Q: What is the target, and where is the site?

A: It is a TonB C-terminal domain-containing protein from Hyphomicrobiales. The site combines a helical face with neighbouring strands and loops. The binder is an 85-residue minibinder.

Q: These are the starting sequences.

Target: MGAAFQSCWRAPPGSAGSRITLRFGLSASGELKGPPRATFSALAGRAEDQRAFVAAALTAIARCTPLVMREDLARVVASRVLTVTFSAPVRGLDI

Binder: DEFEEEFREFEEELKNFPELESEVRRVLETGERSILIMMRGDVTFVVFLEKKSENTAKLDVVLLRFVNGEPRQEMKSYEKELPSR

Backbone model:
Amino acid sequence: MGAAFQSCWRAPPGSAGSRITLRFGLSASGELKGPPRATFSALAGRAEDQRAFVAAALTAIARCTPLVMREDLARVVASRVLTVTFSAPVRGLDI
Amino acid sequence: DEFEEEFREFEEELKNFPELESEVRRVLETGERSILIMMRGDVTFVVFLEKKSENTAKLDVVLLRFVNGEPRQEMKSYEKELPSR
Repeated sequence: MGAAFQSCWRAPPGSAGSRITLRFGLSASGELKGPPRATFSALAGRAEDQRAFVAAALTAIARCTPLVMREDLARVVASRVLTVTFSAPVRGLDI
Repeated sequence: DEFEEEFREFEEELKNFPELESEVRRVLETGERSILIMMRGDVTFVVFLEKKSENTAKLDVVLLRFVNGEPRQEMKSYEKELPSR
């Protein structure tokens, strides 16, 4: 499940070292069911960088929803709370 | 302004929204920064809470709207004071 949202994730400039865990639900149609909760965050950089990082995480969720799923999987997912972690690794060079 | 009405709505919620008040109280008690996410219609409110003083929290509010999959955003800062009890 997390891998699907990772495909829509793009770490913004200045976000190295930041990490956030979002907890949320999806409807049977794969739409976001209510607002995500930030159950953990470790934000680095200036406040502007931190806000951009969190906004990018929410953008990733928005870009990947509605999440396309098989009908039987959709029923299971709609009954559960999902947890997805977005992080921007601390590396000197991005390759 | 693209978000003028939405910021006005958020300002009304600052007065009496139990989840926001609960999170502000928690931030004031612990001193830990927090992120509260709220959704109204097609707009997402990302509230960054930080303790400013014993009774007052700073709230940086980012509003997000997605147009054709692209984020549109604007930010305002507020303060929320809780009464001493």

How do they meet?

A: The binder lays a four-stranded sheet against the target's helical residues, including Arg51, Val54 and Leu58, and reaches its loop residues Pro35 and Pro36. Every structure and binding outcome here is computed, not measured. Each design is compared with the parent, the best design up to that point.

Q: True or false: I37L+E70L would boost the binder's affinity for the target.

A: False; predicted affinity falls sharply. In the parent, Ile37 on the first strand rests against the target's Pro35, Pro36 and Leu58, while Glu70 makes no lasting contact. The variant cannot be placed reliably. Leucine branches farther from the backbone than isoleucine and may fit less well, though two residues change together.

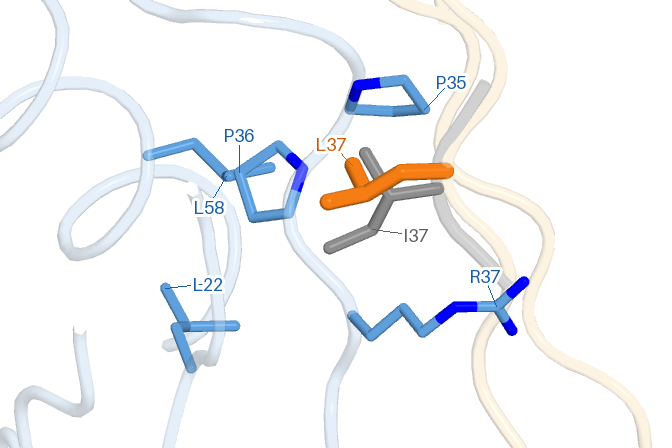
I37L near target Pro35, Pro36 and Leu58, with the old side chain gray, the new one orange and target residues blue. Dashes in these pictures mark polar contacts in a single prediction; the text follows the consensus of the predictions, so the two can differ.

Q: Does R33K+I35V+F48V+E70D leave binding unchanged?

A: No, predicted binding drops steeply, with no dependable pose. The parent's Arg33 hydrogen-bonds to target Gln50, its Ile35 touches target Ala38 and Val54, and its Phe48 covers target Arg51 and Val54. Two smaller valines could leave a gap over that shared Val54, but no single substitution can be blamed.

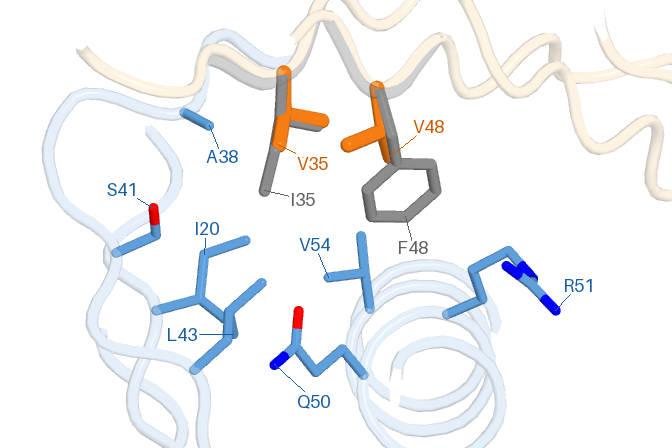
I35V and F48V near target Ala38, Arg51 and Val54.

Q: Is I35M+M39V+V46L+E70D tolerated without loss of affinity?

A: No, much of the predicted affinity is lost, and the docking becomes uncertain. Besides binder Ile35, this alters Met39, which meets the target's Leu32 and Pro35, and Val46, which meets its Leu58. All three replacements are hydrophobic, which suggests that shape matters as well as greasiness.

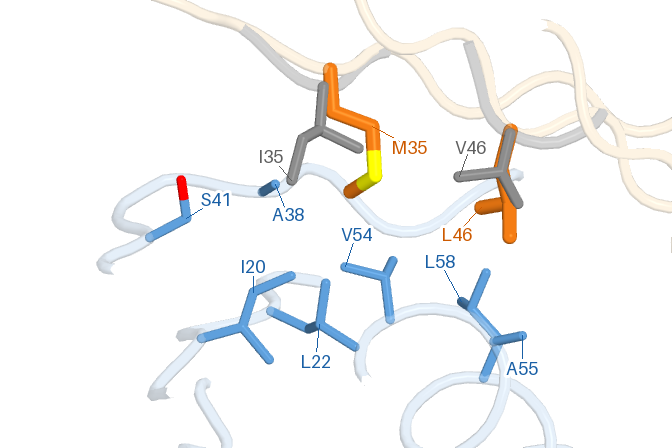
I35M and V46L near target Ala38, Val54 and Leu58.

Q: Tell me plainly whether I35S+M75S helps or harms binding.

A: It harms predicted binding badly, leaving no credible pose. Small, polar serine probably cannot replace the cover that binder Ile35 gives target Val54, or that binder Met75, on the fourth strand, gives target Arg51.

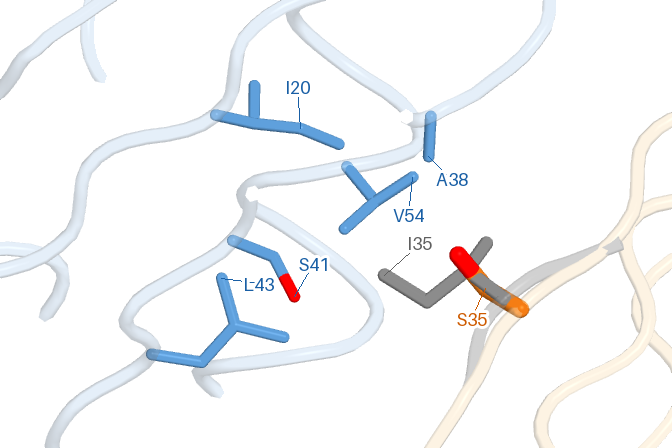
I35S near target Ile20, Ala38 and Val54.

Q: Does the I35W+F48W variant bind more tightly than the parent?

A: No, far less tightly by prediction. Both original side chains lie against the target's Val54, and two tryptophans may overcrowd that spot. With no trustworthy pose, this remains an inference.

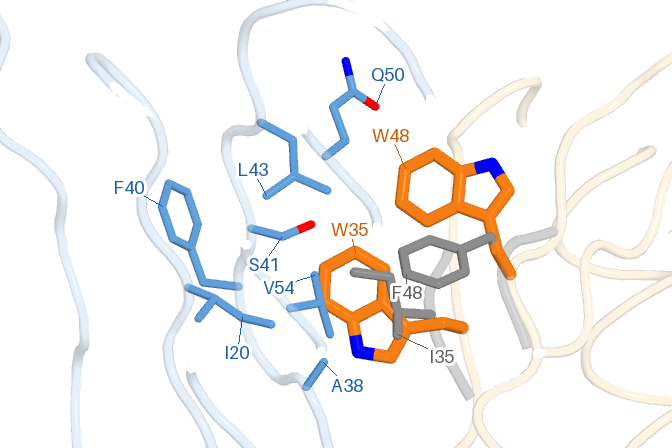
I35W and F48W near target Ala38, Gln50 and Val54.

Q: Tell me what I35P+I37L does to affinity.

A: It lowers predicted affinity greatly, and no clear pose emerges. Both residues sit on the binder's first strand, where the isoleucines together span target Pro35, Pro36, Ala38, Val54 and Leu58. Proline lacks the backbone NH used in strand pairing and may distort the sheet, although I37L could also contribute.

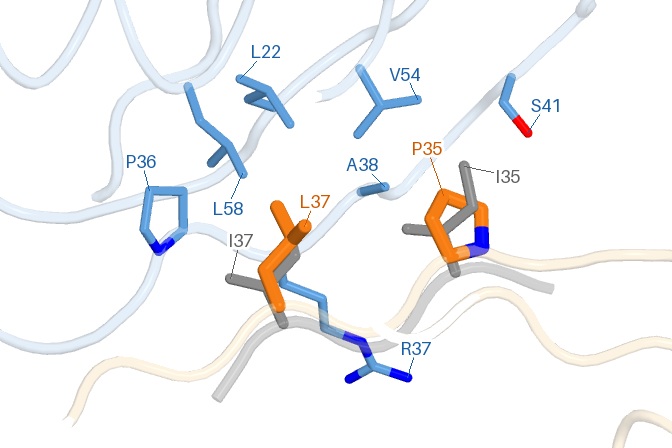
I37L and I35P near target Pro36, Ala38, Val54 and Leu58.

Q: True or false: L64F+M75Y would boost affinity.

A: False; predicted affinity goes down. On the binder's third strand, Leu64 only grazes target Ala55 and Leu58, whereas Phe64 presses against Leu58. Binder Tyr75 lies on target Arg51, as methionine does. The contacts do not explain the decline, so more contact need not mean a better design.

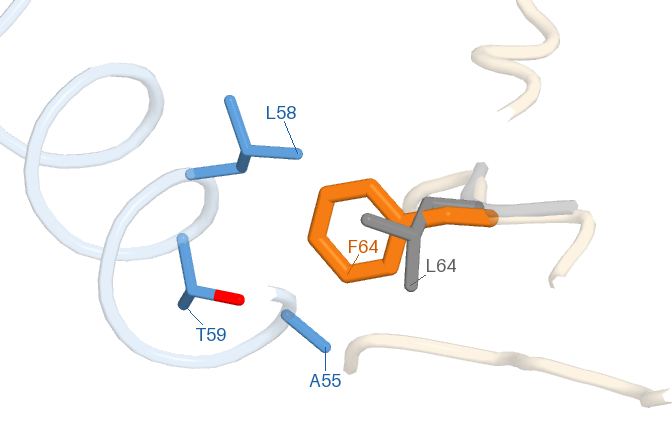
L64F near target Ala55, Leu58 and Thr59.

Q: Does I37V+F48Y+D60E+F66H leave binding unchanged?

A: No, predicted binding falls heavily, and the pose is unresolved. The parent's Asp60 forms a salt bridge with target Arg51, and its Phe66 rests on target Thr59 and Ala62. Glutamate keeps the charge but lengthens the reach, while binder position 37 shrinks and positions 48 and 66 become more polar. Their effects cannot be separated.

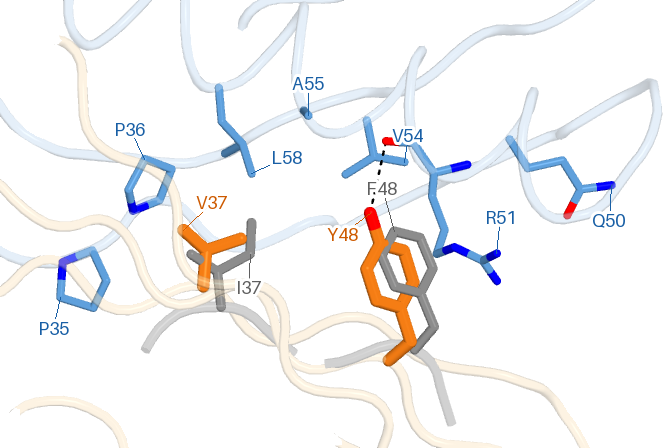
I37V and F48Y near target Pro36, Arg51, Val54 and Leu58.

Q: Is E19G+I35V tolerated without loss of affinity?

A: No, the predicted loss is large, with no reliable placement. Glu19, in the binder's second helix, only brushes target Arg37, but glycine could loosen that helix. Valine at binder position 35 removes one carbon from a side chain touching target Ala38 and Val54. Either could matter, and so far the starting design remains the parent.

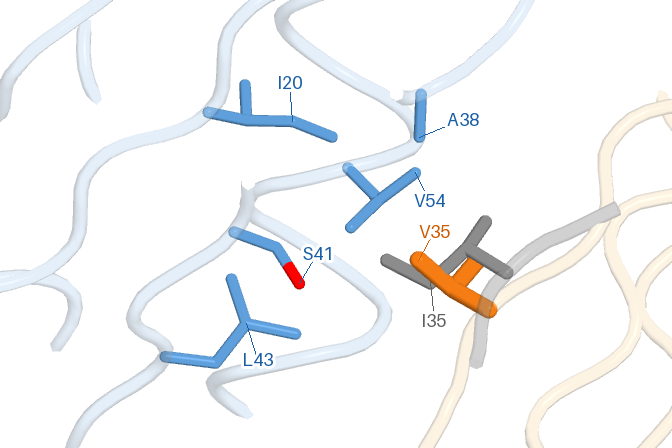
I35V near target Ile20, Ala38 and Val54.

Q: Tell me plainly whether S22R+F66V helps or harms binding.

A: It helps predicted binding greatly, and both substitutions are carried forward. Binder Val66 meets target Thr59 and Ala62 just as phenylalanine does. Position 22, in the binder's second helix, has no lasting target contact either way, and binder Ile35 loses its contact with target Ala38. Compact, strand-friendly valine may let the sheet settle better, but the contacts do not show which substitution is responsible.

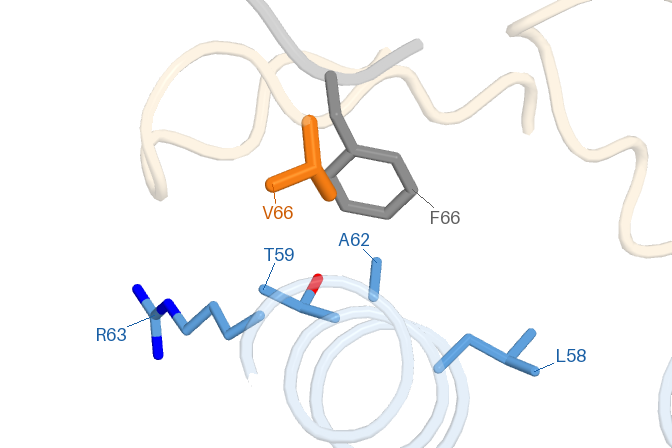
F66V near target Thr59, Ala62 and Arg63.

Q: Does the D60P+L64M variant bind more tightly than the parent?

A: No, it is predicted to bind much less tightly, without a convincing pose. Proline removes the charge that pairs binder Asp60 with target Arg51 and may disrupt the third strand. On the same strand, flexible methionine replaces Leu64, which in this parent sits against target Leu58.

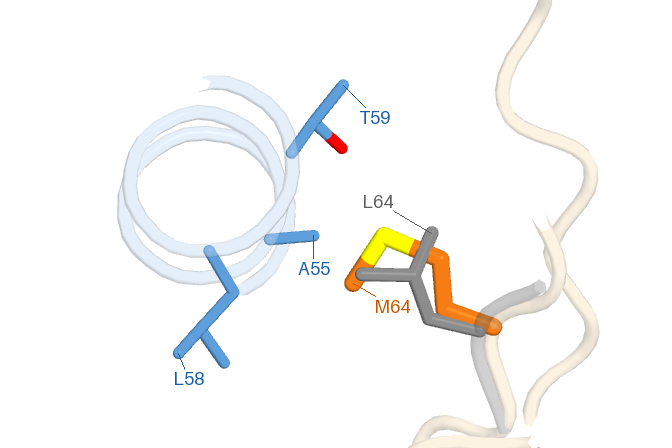
L64M near target Ala55, Leu58 and Thr59.

Q: Tell me what D1S+M75L does to affinity.

A: It raises predicted affinity, and this design becomes the parent. The binder's first residue has no persistent target contact before or after, while its Leu75 keeps methionine's contact with target Arg51. Less flexible leucine may suit the arginine's hydrocarbon stem, though the unchanged contacts leave the gain unexplained.

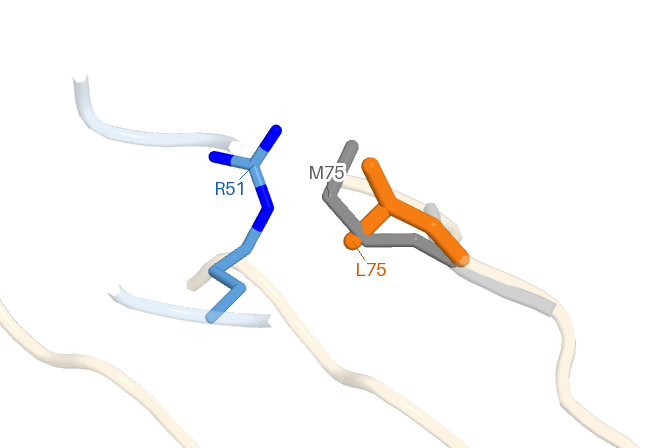
M75L beside target Arg51.

Q: True or false: R33F+F48L would boost affinity.

A: False; predicted affinity plunges, and the binder has no well-defined placement. Its loop residue Arg33 now only skims target Gln50, whereas its Phe48 still covers target Arg51 and Val54. Losing that flat ring is a plausible cause, though a hydrophobic residue in the loop might also hurt.

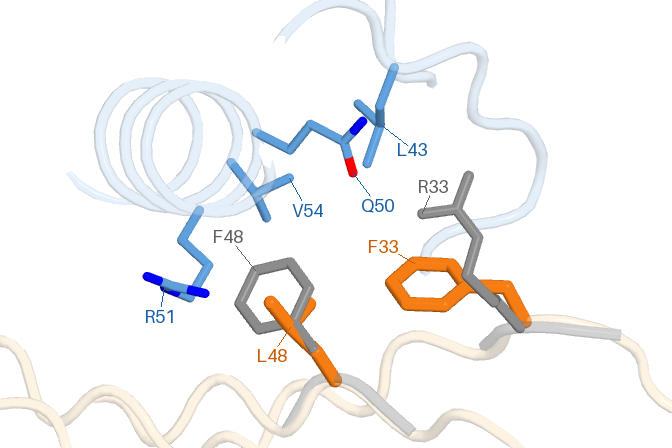
F48L and R33F near target Gln50, Arg51 and Val54.

Q: Does M38L+E54K leave binding unchanged?

A: Yes, predicted binding is about the same, and the parent is kept. Binder residue 38 makes only glancing contact with target Pro35 as either methionine or leucine. Binder position 54, in a loop, has no regular target contact, which may explain why reversing its charge matters little.

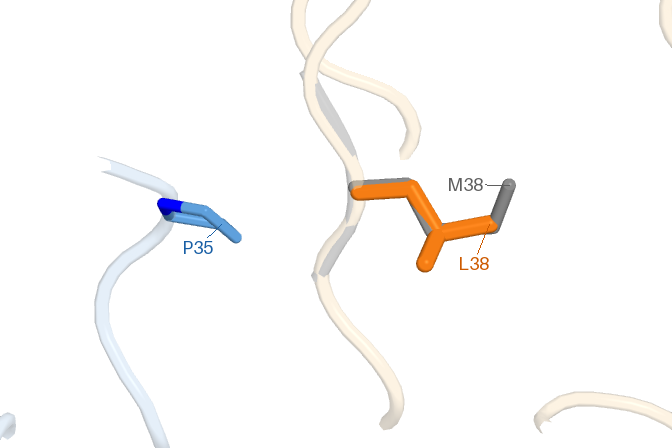
M38L beside target Pro35.

Q: Is I37T+Q73N tolerated without loss of affinity?

A: No, predicted affinity drops. Binder Thr37 hydrogen-bonds to the backbone of target Pro36, but gives up isoleucine's packing against Pro36 and Leu58. Binder Met39 gains contact with target Gly34, while binder Ile35 loses target Val54. Binder position 73 only grazes target Ala55 either way. The hydrogen bond apparently fails to repay the lost hydrophobic contact.

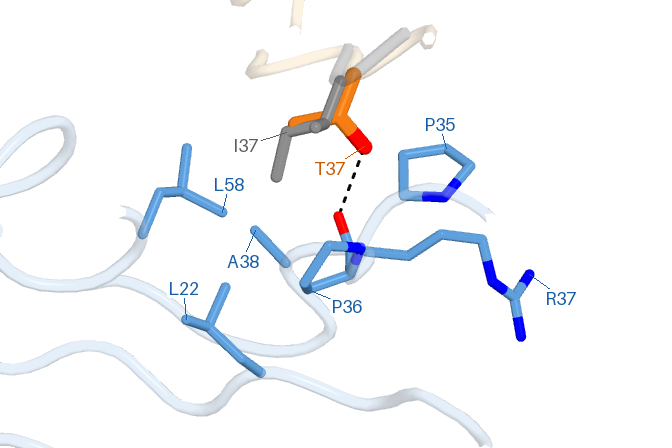
I37T near target Pro35, Pro36 and Leu58.

Q: Tell me plainly whether E13L+R33K+V46I+P83N helps or harms binding.

A: It helps predicted binding, and all four substitutions are kept. On the binder's second strand, Val46 touches only target Leu58, whereas Ile46 reaches Val54, Ala55 and Leu58. Binder Thr44 also comes to rest on that leucine. Binder positions 13 and 83 have no stable target contact, and Lys33 gives up arginine's faint touch on target Gln50. Better filling by isoleucine is a likely explanation, though it is not tested alone.

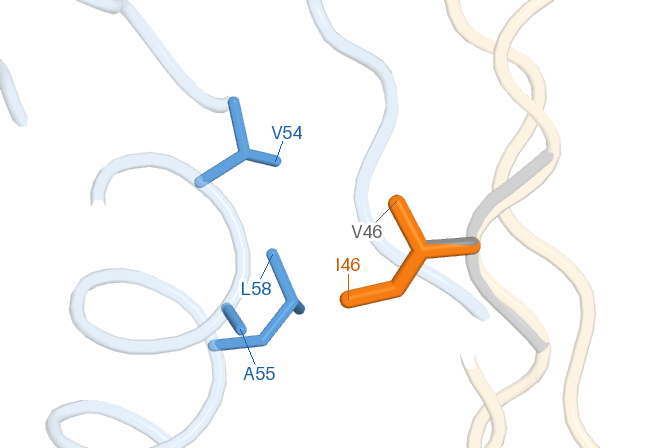
V46I near target Val54, Ala55 and Leu58.

Q: Does the I35T+I37V+F48W+L64Q variant bind more tightly than the parent?

A: No, predicted binding is far weaker, and the pose is uncertain. Binder Ile35 and Phe48 flank target Val54, while binder Ile37 and Leu64 meet target Leu58. Adding two polar groups, shortening one side chain and enlarging another probably spoils this hydrophobic fit.

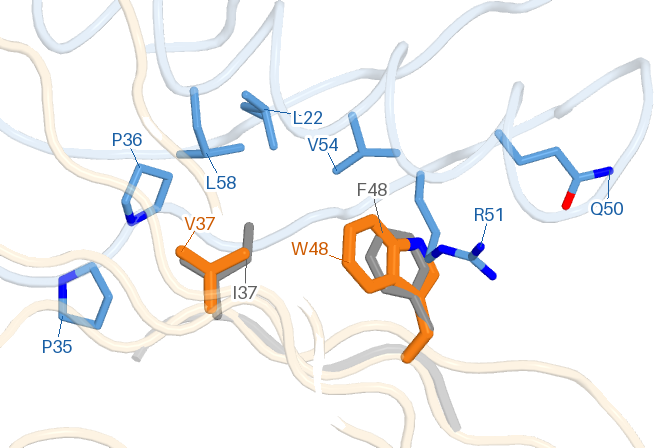
F48W and I37V near target Pro36, Arg51, Val54 and Leu58.

Q: Which design is best overall?

A: The one carrying D1S+E13L+S22R+R33K+V46I+F66V+M75L+P83N. It is predicted to bind far better than the start, with a confidently modelled interface.

Final binder: SEFEEEFREFEELLKNFPELEREVRRVLETGEKSILIMMRGDVTFIVFLEKKSENTAKLDVVLLRVVNGEPRQELKSYEKELNSR

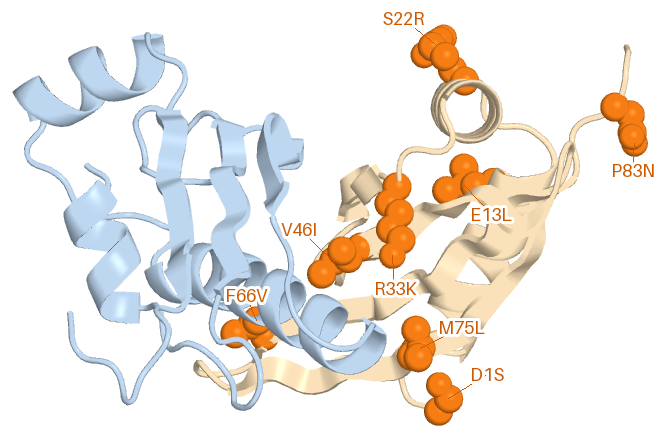
The whole final complex, with the target pale blue, the binder pale orange and side chains that differ from the start as orange spheres.

Q: What does this target want from a binder?

A: The predictions favor a closely fitted hydrophobic sheet over the target's Val54 and Leu58. The binder's Ile35, Ile37 and Phe48 appear central, since every design altering any of them fares worse, though always with other substitutions present. Binder Ile46, Leu64 and Thr44 complete that patch, and its Met39 extends the cover to target Leu32 and Pro35.

At target Arg51, the favored arrangement is a short acidic partner, binder Asp60, with nonpolar support from Phe48, Val62 and Leu75. At the helix's other end, compact binder Val66 meets target Thr59 and Ala62. Nearby, binder Pro71 rests on target Thr59, and the backbone of binder Gly69 hydrogen-bonds to target Arg63. The binder's starting hydrogen bond to target Gln50 appears dispensable.

The predictions argue against new prolines within the strands, polar replacements in the hydrophobic centre and added aromatic bulk there. They also favor keeping the exact shapes at binder positions 35, 37 and 48, where even conservative swaps appear only in designs with weaker predicted binding.